A binder for this site on the Peptidase A2 domain-containing protein from an unclassified Paenibacillus faced a mixed chemical problem. Aliphatic and aromatic side chains lay close to acidic ones across helices and loops, and covering a greasy surface can be costly if it also strips water from nearby charges.

The target sequence was: MRVQKRADINFKSFEGWTPLHVAVDISLDGTIQSGGSPGEEPTEVIKYLLDNGADITILECNGKTPIDIAKDNNSQKIINFLENY

The starting nanobody (VHH) was: QVQLVESGGGLVQAGGSLRLSCAASGITGEILYEGWYRQAPGKERELVAGIIVRVGISYYADSVKGRFTISRDNAKNTVYLQMNSLKPEDTAVYYCAARIEGVPGNLYWGQGTQVTVSS

Modelled complex:
Amino acid sequence: MRVQKRADINFKSFEGWTPLHVAVDISLDGTIQSGGSPGEEPTEVIKYLLDNGADITILECNGKTPIDIAKDNNSQKIINFLENY
Amino acid sequence: QVQLVESGGGLVQAGGSLRLSCAASGITGEILYEGWYRQAPGKERELVAGIIVRVGISYYADSVKGRFTISRDNAKNTVYLQMNSLKPEDTAVYYCAARIEGVPGNLYWGQGTQVTVSS
Repeated sequence: MRVQKRADINFKSFEGWTPLHVAVDISLDGTIQSGGSPGEEPTEVIKYLLDNGADITILECNGKTPIDIAKDNNSQKIINFLENY
Repeated sequence: QVQLVESGGGLVQAGGSLRLSCAASGITGEILYEGWYRQAPGKERELVAGIIVRVGISYYADSVKGRFTISRDNAKNTVYLQMNSLKPEDTAVYYCAARIEGVPGNLYWGQGTQVTVSS
């Protein structure tokens, strides 16, 4: 995995989505849409973003953090990963 | 009206290369993520490679690391998958998928393109 330097890692989209919000959302969709089971969500991208300075506290335009997105979708693996990082 | 169209699939000998393209049209918001997925007969669809567009971070399934490269032409809204050193195990239907701002929670999917790798 490779990221361009830290200035970009917390950049918010127009609706407030950081790359970390995207990664959490995609990990859930990728698992479910690909026929995977709950609890198989990939955390590799999420870990990489956090290791490179992603701010887990940033709110998107509806007031949700990346953890809130994981909670809304009942992804216990991603919730546990984010809470214990 | 978002449409993803894959191209570049086909039959290739083991050890060969193919380049897949996925052109996105009808886009009304920012493309946040694009990925390539594949599904072999009798198996679940699996992630092959993905890119988080804003930061340019790419990632790969372990089975394709070092052989496949995802890239993007931002001006054309086109994502590519360069597949080198192909193996029969890479035989599958390959799908392009995208997350576009304004419709959280769901991926848009292409129709798929067949890749067949013969011994």

Every structure and every effect on binding described here came from a predictive model's assessment of the interface, and none was measured. Numbering runs sequentially along each chain rather than by an antibody scheme, and residues belong to the binder unless labelled as the target's.

In the starting design, the first baseline, CDR2 covered hydrophobic target residues including P19, V22, Y48 and L49. CDR1 met target V22 and I26, while CDR3 reached target D25, D29 and the S13 to E15 loop.

The variant G56->Y/E101->W ranked worse. In CDR3, E101 had hydrogen-bonded to target S13 and the backbone of target E15, whereas tryptophan only lay against target E15 and W17. Y56 in CDR2 hardly reached the target, and the pose shifted. The lost hydrogen bonds were a plausible cost, though the two changes were not separated.

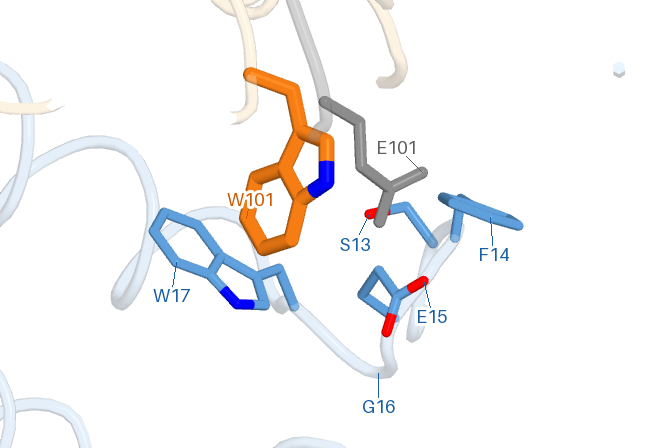
E101->W beside target S13, E15 and W17, with the old side chain gray, the new one orange and target residues blue. Here and below, any dashes link polar atoms that lie close in one sampled model; the text counts only contacts that most of the models share.

With Y59->N, the modelled interface improved, and this became the baseline. The smaller amide in CDR2 rested on target V45, as the ring had. Elsewhere, L107 moved its packing from target D29 to Q33, and V55 lost target D8. These contacts offered no clear reason for the gain.

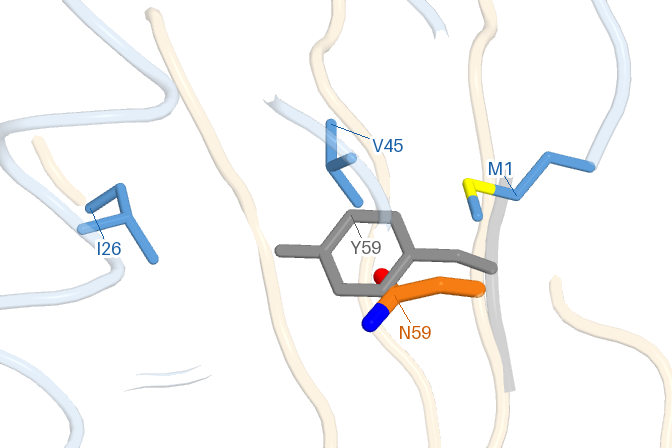
Y59->N with target M1, I26 and V45.

E30->H/I57->L ranked about the same and was not kept. In CDR1, E30 had only grazed target S13 and F14, and histidine found no lasting partner. Leucine at CDR2 position 57 preserved the packing against target Y48 and L49, as might be expected of a similarly sized aliphatic residue.

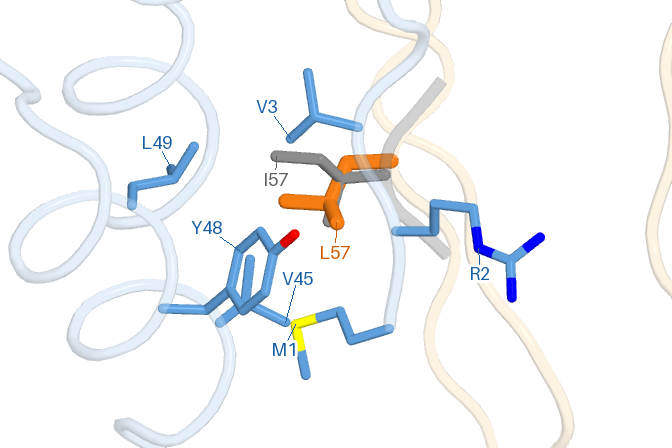
I57->L among target V3, V45, Y48 and L49.

V55->Y/L107->H was computed to be highly unfavorable. V55 in CDR2 had sat against target P19, while L107 in CDR3 touched target Q33 and made a backbone hydrogen bond to target D29. The variant could not be placed reliably, so its contacts were unknown. Tyrosine may have been too bulky, or histidine a poor substitute for leucine.

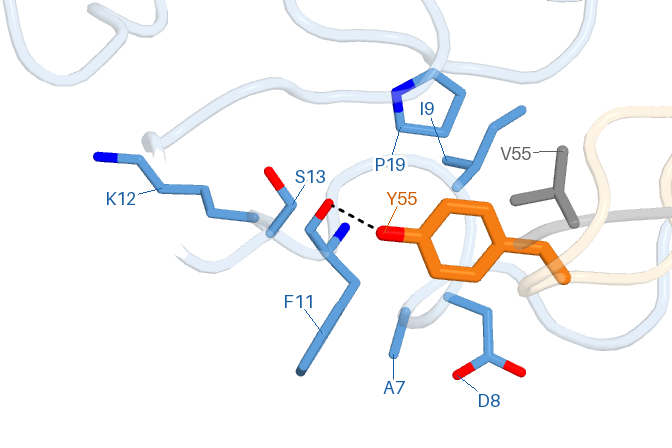
V55->Y near target A7, D8, F11 and P19.

V55->N/G56->R also ranked far worse, leaving no dependable binding geometry. Asparagine put a polar amide where valine had met the nonpolar ring of target P19, and arginine replaced a flexible glycine that had no regular contact. Either could have unsettled CDR2.

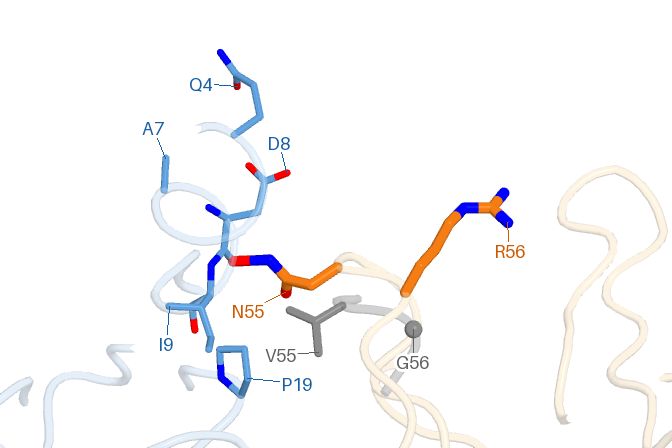
V55->N/G56->R with target Q4, D8 and P19.

The modelled interface deteriorated sharply with L32->I/R99->G. L32 in CDR1 had covered target V22, and R99 in CDR3 had formed a salt bridge with target D25 while leaning on target I26. Glycine offers neither charge nor side-chain packing, which may explain why no convincing complex emerged, although isoleucine's different branching could also have mattered.

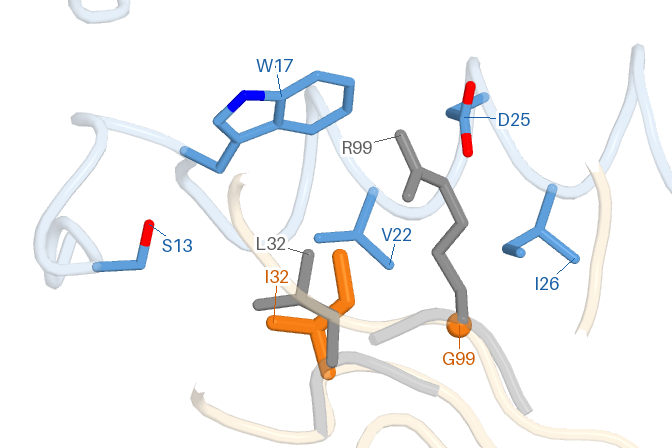
L32->I/R99->G laid onto the baseline pose, with target V22, D25 and I26.

I57->P/G102->I was expected to give a weaker binder. Proline retained target Y48 and L49 and added target V45, while CDR3 position 102 lost its faint touch on target E15. The contacts explained little, but both changes restrict the backbone and might have strained their loops.

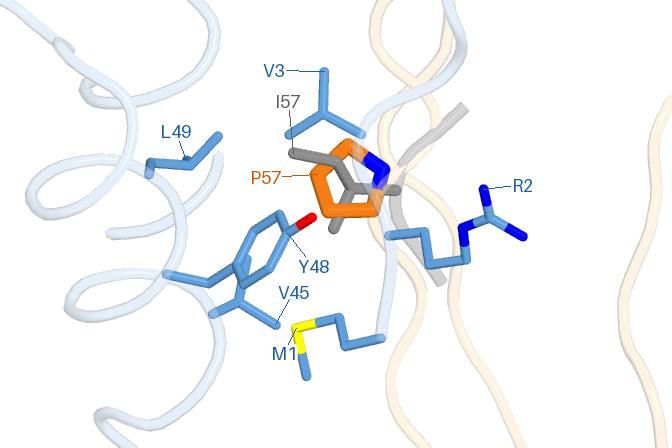
I57->P beside target V45, Y48 and L49.

N59->T/L107->A ranked worse. Threonine only brushed target V45, and alanine gave up the contacts with target D29 and Q33. W109 also lost its hydrogen bond and packing with target Q33. A new salt bridge from framework K65 to target E44 apparently did not make up for the thinner coverage.

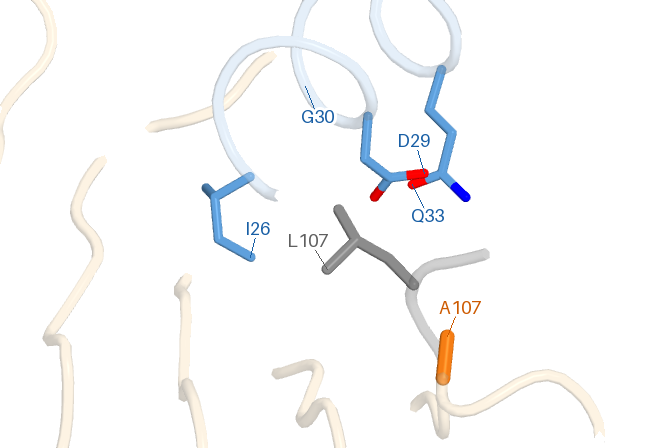
L107->A with target I26, D29, G30 and Q33.

The pair N59->L/G102->E was likewise computed to be unfavorable. Leucine still met target V45, but E102 made no steady contact, perhaps because it shared the charge of nearby target E15. L107 shifted its packing to target D29, and both it and W109 left target Q33. K65 again paired with target E44.

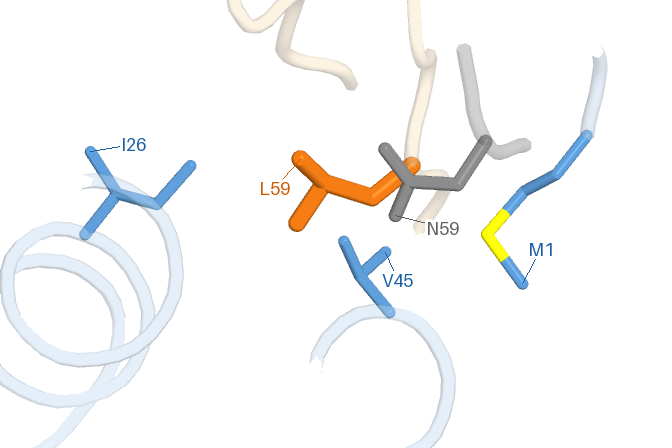
N59->L near target M1, I26 and V45.

A much weaker binder was predicted for V55->F/I57->L, and its position on the target was uncertain. Leucine at 57 had been tolerated earlier alongside another change, so suspicion fell on phenylalanine. Its ring may not have fitted where valine met target P19, despite being hydrophobic.

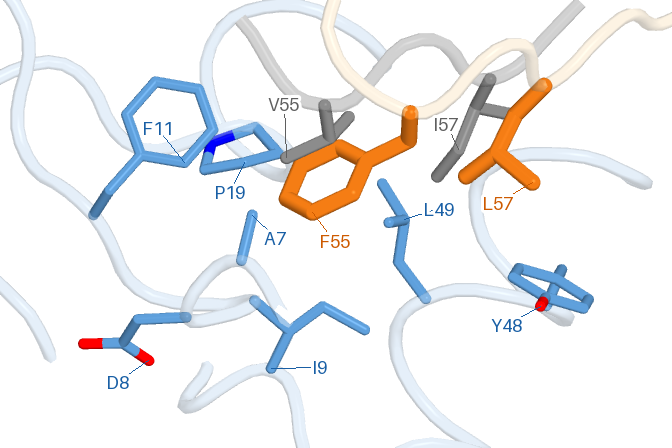
V55->F/I57->L with target F11, P19, Y48 and L49.

I52->T/S58->A ranked far below the baseline and yielded no trustworthy pose. Within CDR2, I52 had nestled against target P19, V22 and A23, whereas S58 had no consistent partner. Bringing a shorter, hydroxyl-bearing side chain to that nonpolar patch seemed the likelier problem, though it was not tested alone.

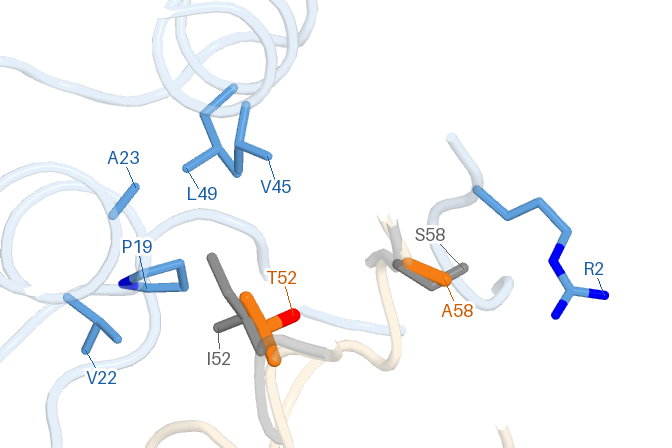
I52->T/S58->A laid onto the baseline pose, with target P19, V22, A23 and V45.

With Y33->V/S58->L, the modelled interface deteriorated severely. The ring of Y33 in CDR1 had lain on target I26, which valine may have been too short to reach. Leucine meanwhile added bulk at a position without steady contact. No reliable structure was available to distinguish these possibilities.

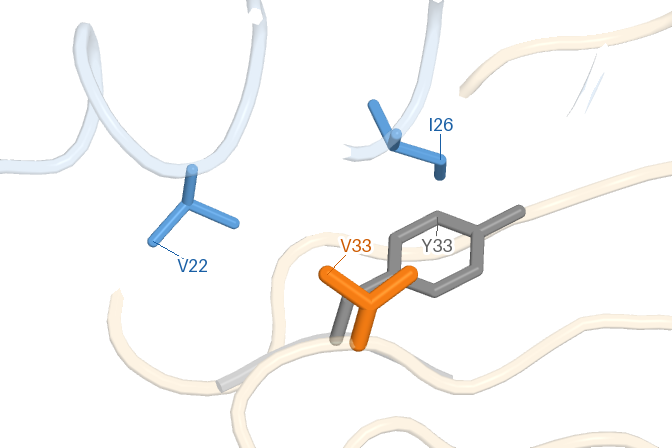
Y33->V beside target V22 and I26.

The single change G56->E left the ranking essentially unchanged. Where glycine had made no lasting contact, glutamate packed against target Q4 and hydrogen-bonded to it, and K65 bridged to target E44. Such polar contacts may only repay the cost of displacing water. The baseline kept glycine.

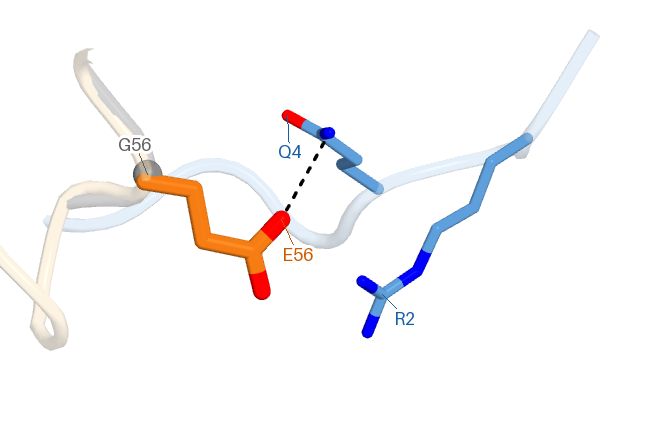
G56->E with target R2 and Q4.

L32->G/R99->Y was computed to be strongly unfavorable, and no credible pose was found. Glycine removed the side chain that had covered target V22, while tyrosine could not replace arginine's salt bridge to target D25. Since these positions had again changed together, their separate importance remained unresolved.

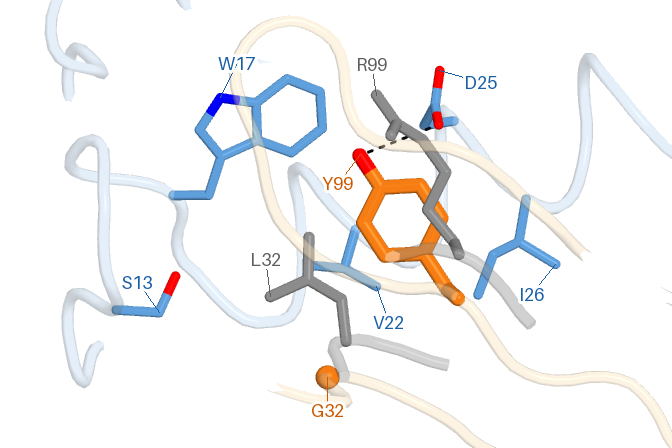
L32->G/R99->Y among target W17, V22, D25 and I26.

R54->S/R99->K ranked better, and both changes entered the baseline. Lysine preserved the salt bridge to target D25 and the contact with target I26, and also packed against target W17 and D25. Serine in CDR2 still touched target F11. Elsewhere, E30 settled against target S13 and K65 paired with target E44. Unlike glycine or tyrosine, lysine kept position 99 positive, which probably suited its acidic partner, but the gain could have come from either change.

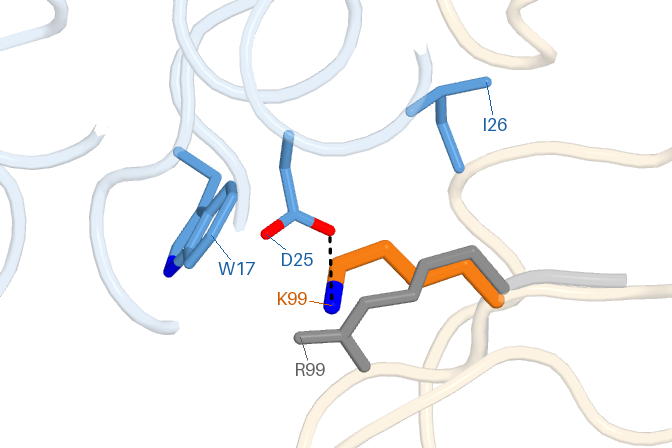
R99->K beside target W17, D25 and I26.

E30->Y/Y33->R was expected to make a stronger binder and was carried forward. In CDR1, Y30 spread onto target F11 as well as S13. R33 retained target I26, added target V22 and formed salt bridges with target D25 and D29. Arginine plausibly suited this helix because its hydrocarbon stem can cover nonpolar residues while its tip pairs with acids, though its effect was not isolated from that of Y30.

The framework also joined in, with Y37 hydrogen-bonding to target D29 and L47 meeting target G30. In exchange, N59 lost its packing on target V45, K99 left target I26, and W109 lost its hydrogen bond to target Q33.

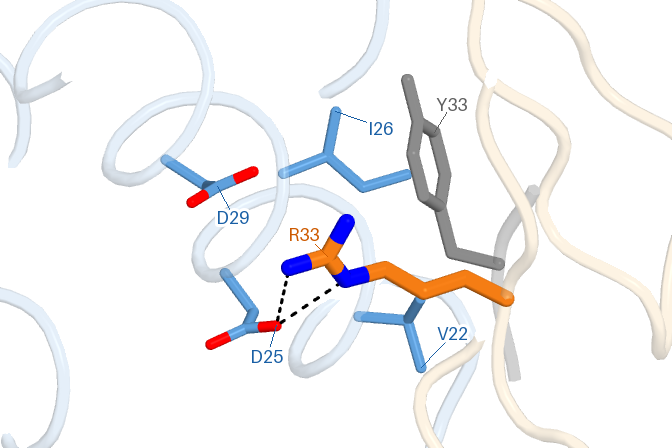
Y33->R with target V22, D25, I26 and D29.

S58->D/E101->M ranked far worse than this new baseline and could not be positioned with confidence. Despite the nearby like charge of target E15, E101 had hydrogen-bonded to target S13 and the backbone of target F14 and E15. Methionine is ill equipped for that role. Aspartate at 58 may also have been costly, placing a charge where serine had skimmed target V45.

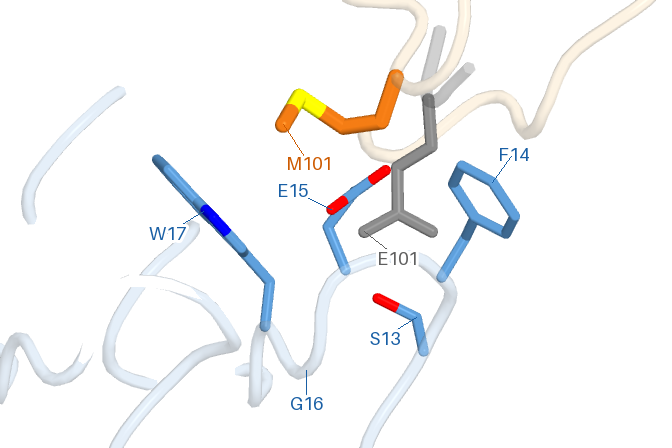
E101->M beside target S13, F14, E15 and W17.

G56->D was computed to be roughly neutral and was not adopted. Glycine had made only glancing contact with target Q4, and aspartate held no steady contact, consistent with a position at the rim of the interface.

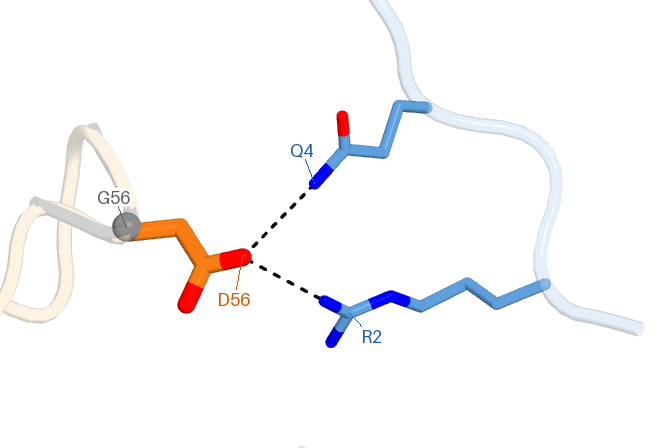
G56->D near target R2 and Q4.

The best design overall carried E30->Y/Y33->R/R54->S/Y59->N/R99->K. It ranked far better than the start and had a confidently predicted interface.

Its sequence was: QVQLVESGGGLVQAGGSLRLSCAASGITGYILREGWYRQAPGKERELVAGIIVSVGISNYADSVKGRFTISRDNAKNTVYLQMNSLKPEDTAVYYCAAKIEGVPGNLYWGQGTQVTVSS

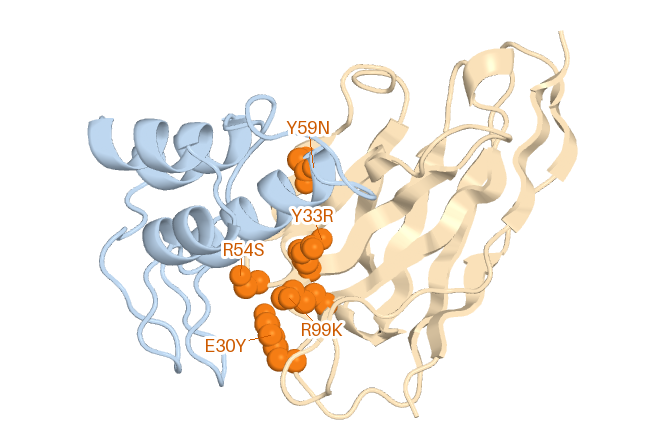
The whole final complex, with the target pale blue, the binder pale orange and side chains that differ from the start as orange spheres.

For this target, the predictions favored an aliphatic core: L32 against target W17 and V22, I52 against target P19, V22, A23 and I26, a compact V55 against target A7 and P19, and I57 against target V3, V45, Y48 and L49. Beside it they favored long, positive side chains, with R33 bridging target D25 and D29 and K99 lying along target W17 and D25. The target loop from F11 to E15 was best served by designs with hydrogen-bonding E101, aromatic Y30 and small S54. At 59, asparagine was preferred to tyrosine, while framework Y37, L47 and K65 extended the contact surface.

Mostly on the evidence of paired changes, the predictions argued against aromatic or polar residues at 55, a polar residue at 52, proline at 57, shortening 33 or 107, removing the positive charge at 99, and making 101 hydrophobic. Acidic residues at 56 brought no predicted benefit, even when they added a hydrogen bond.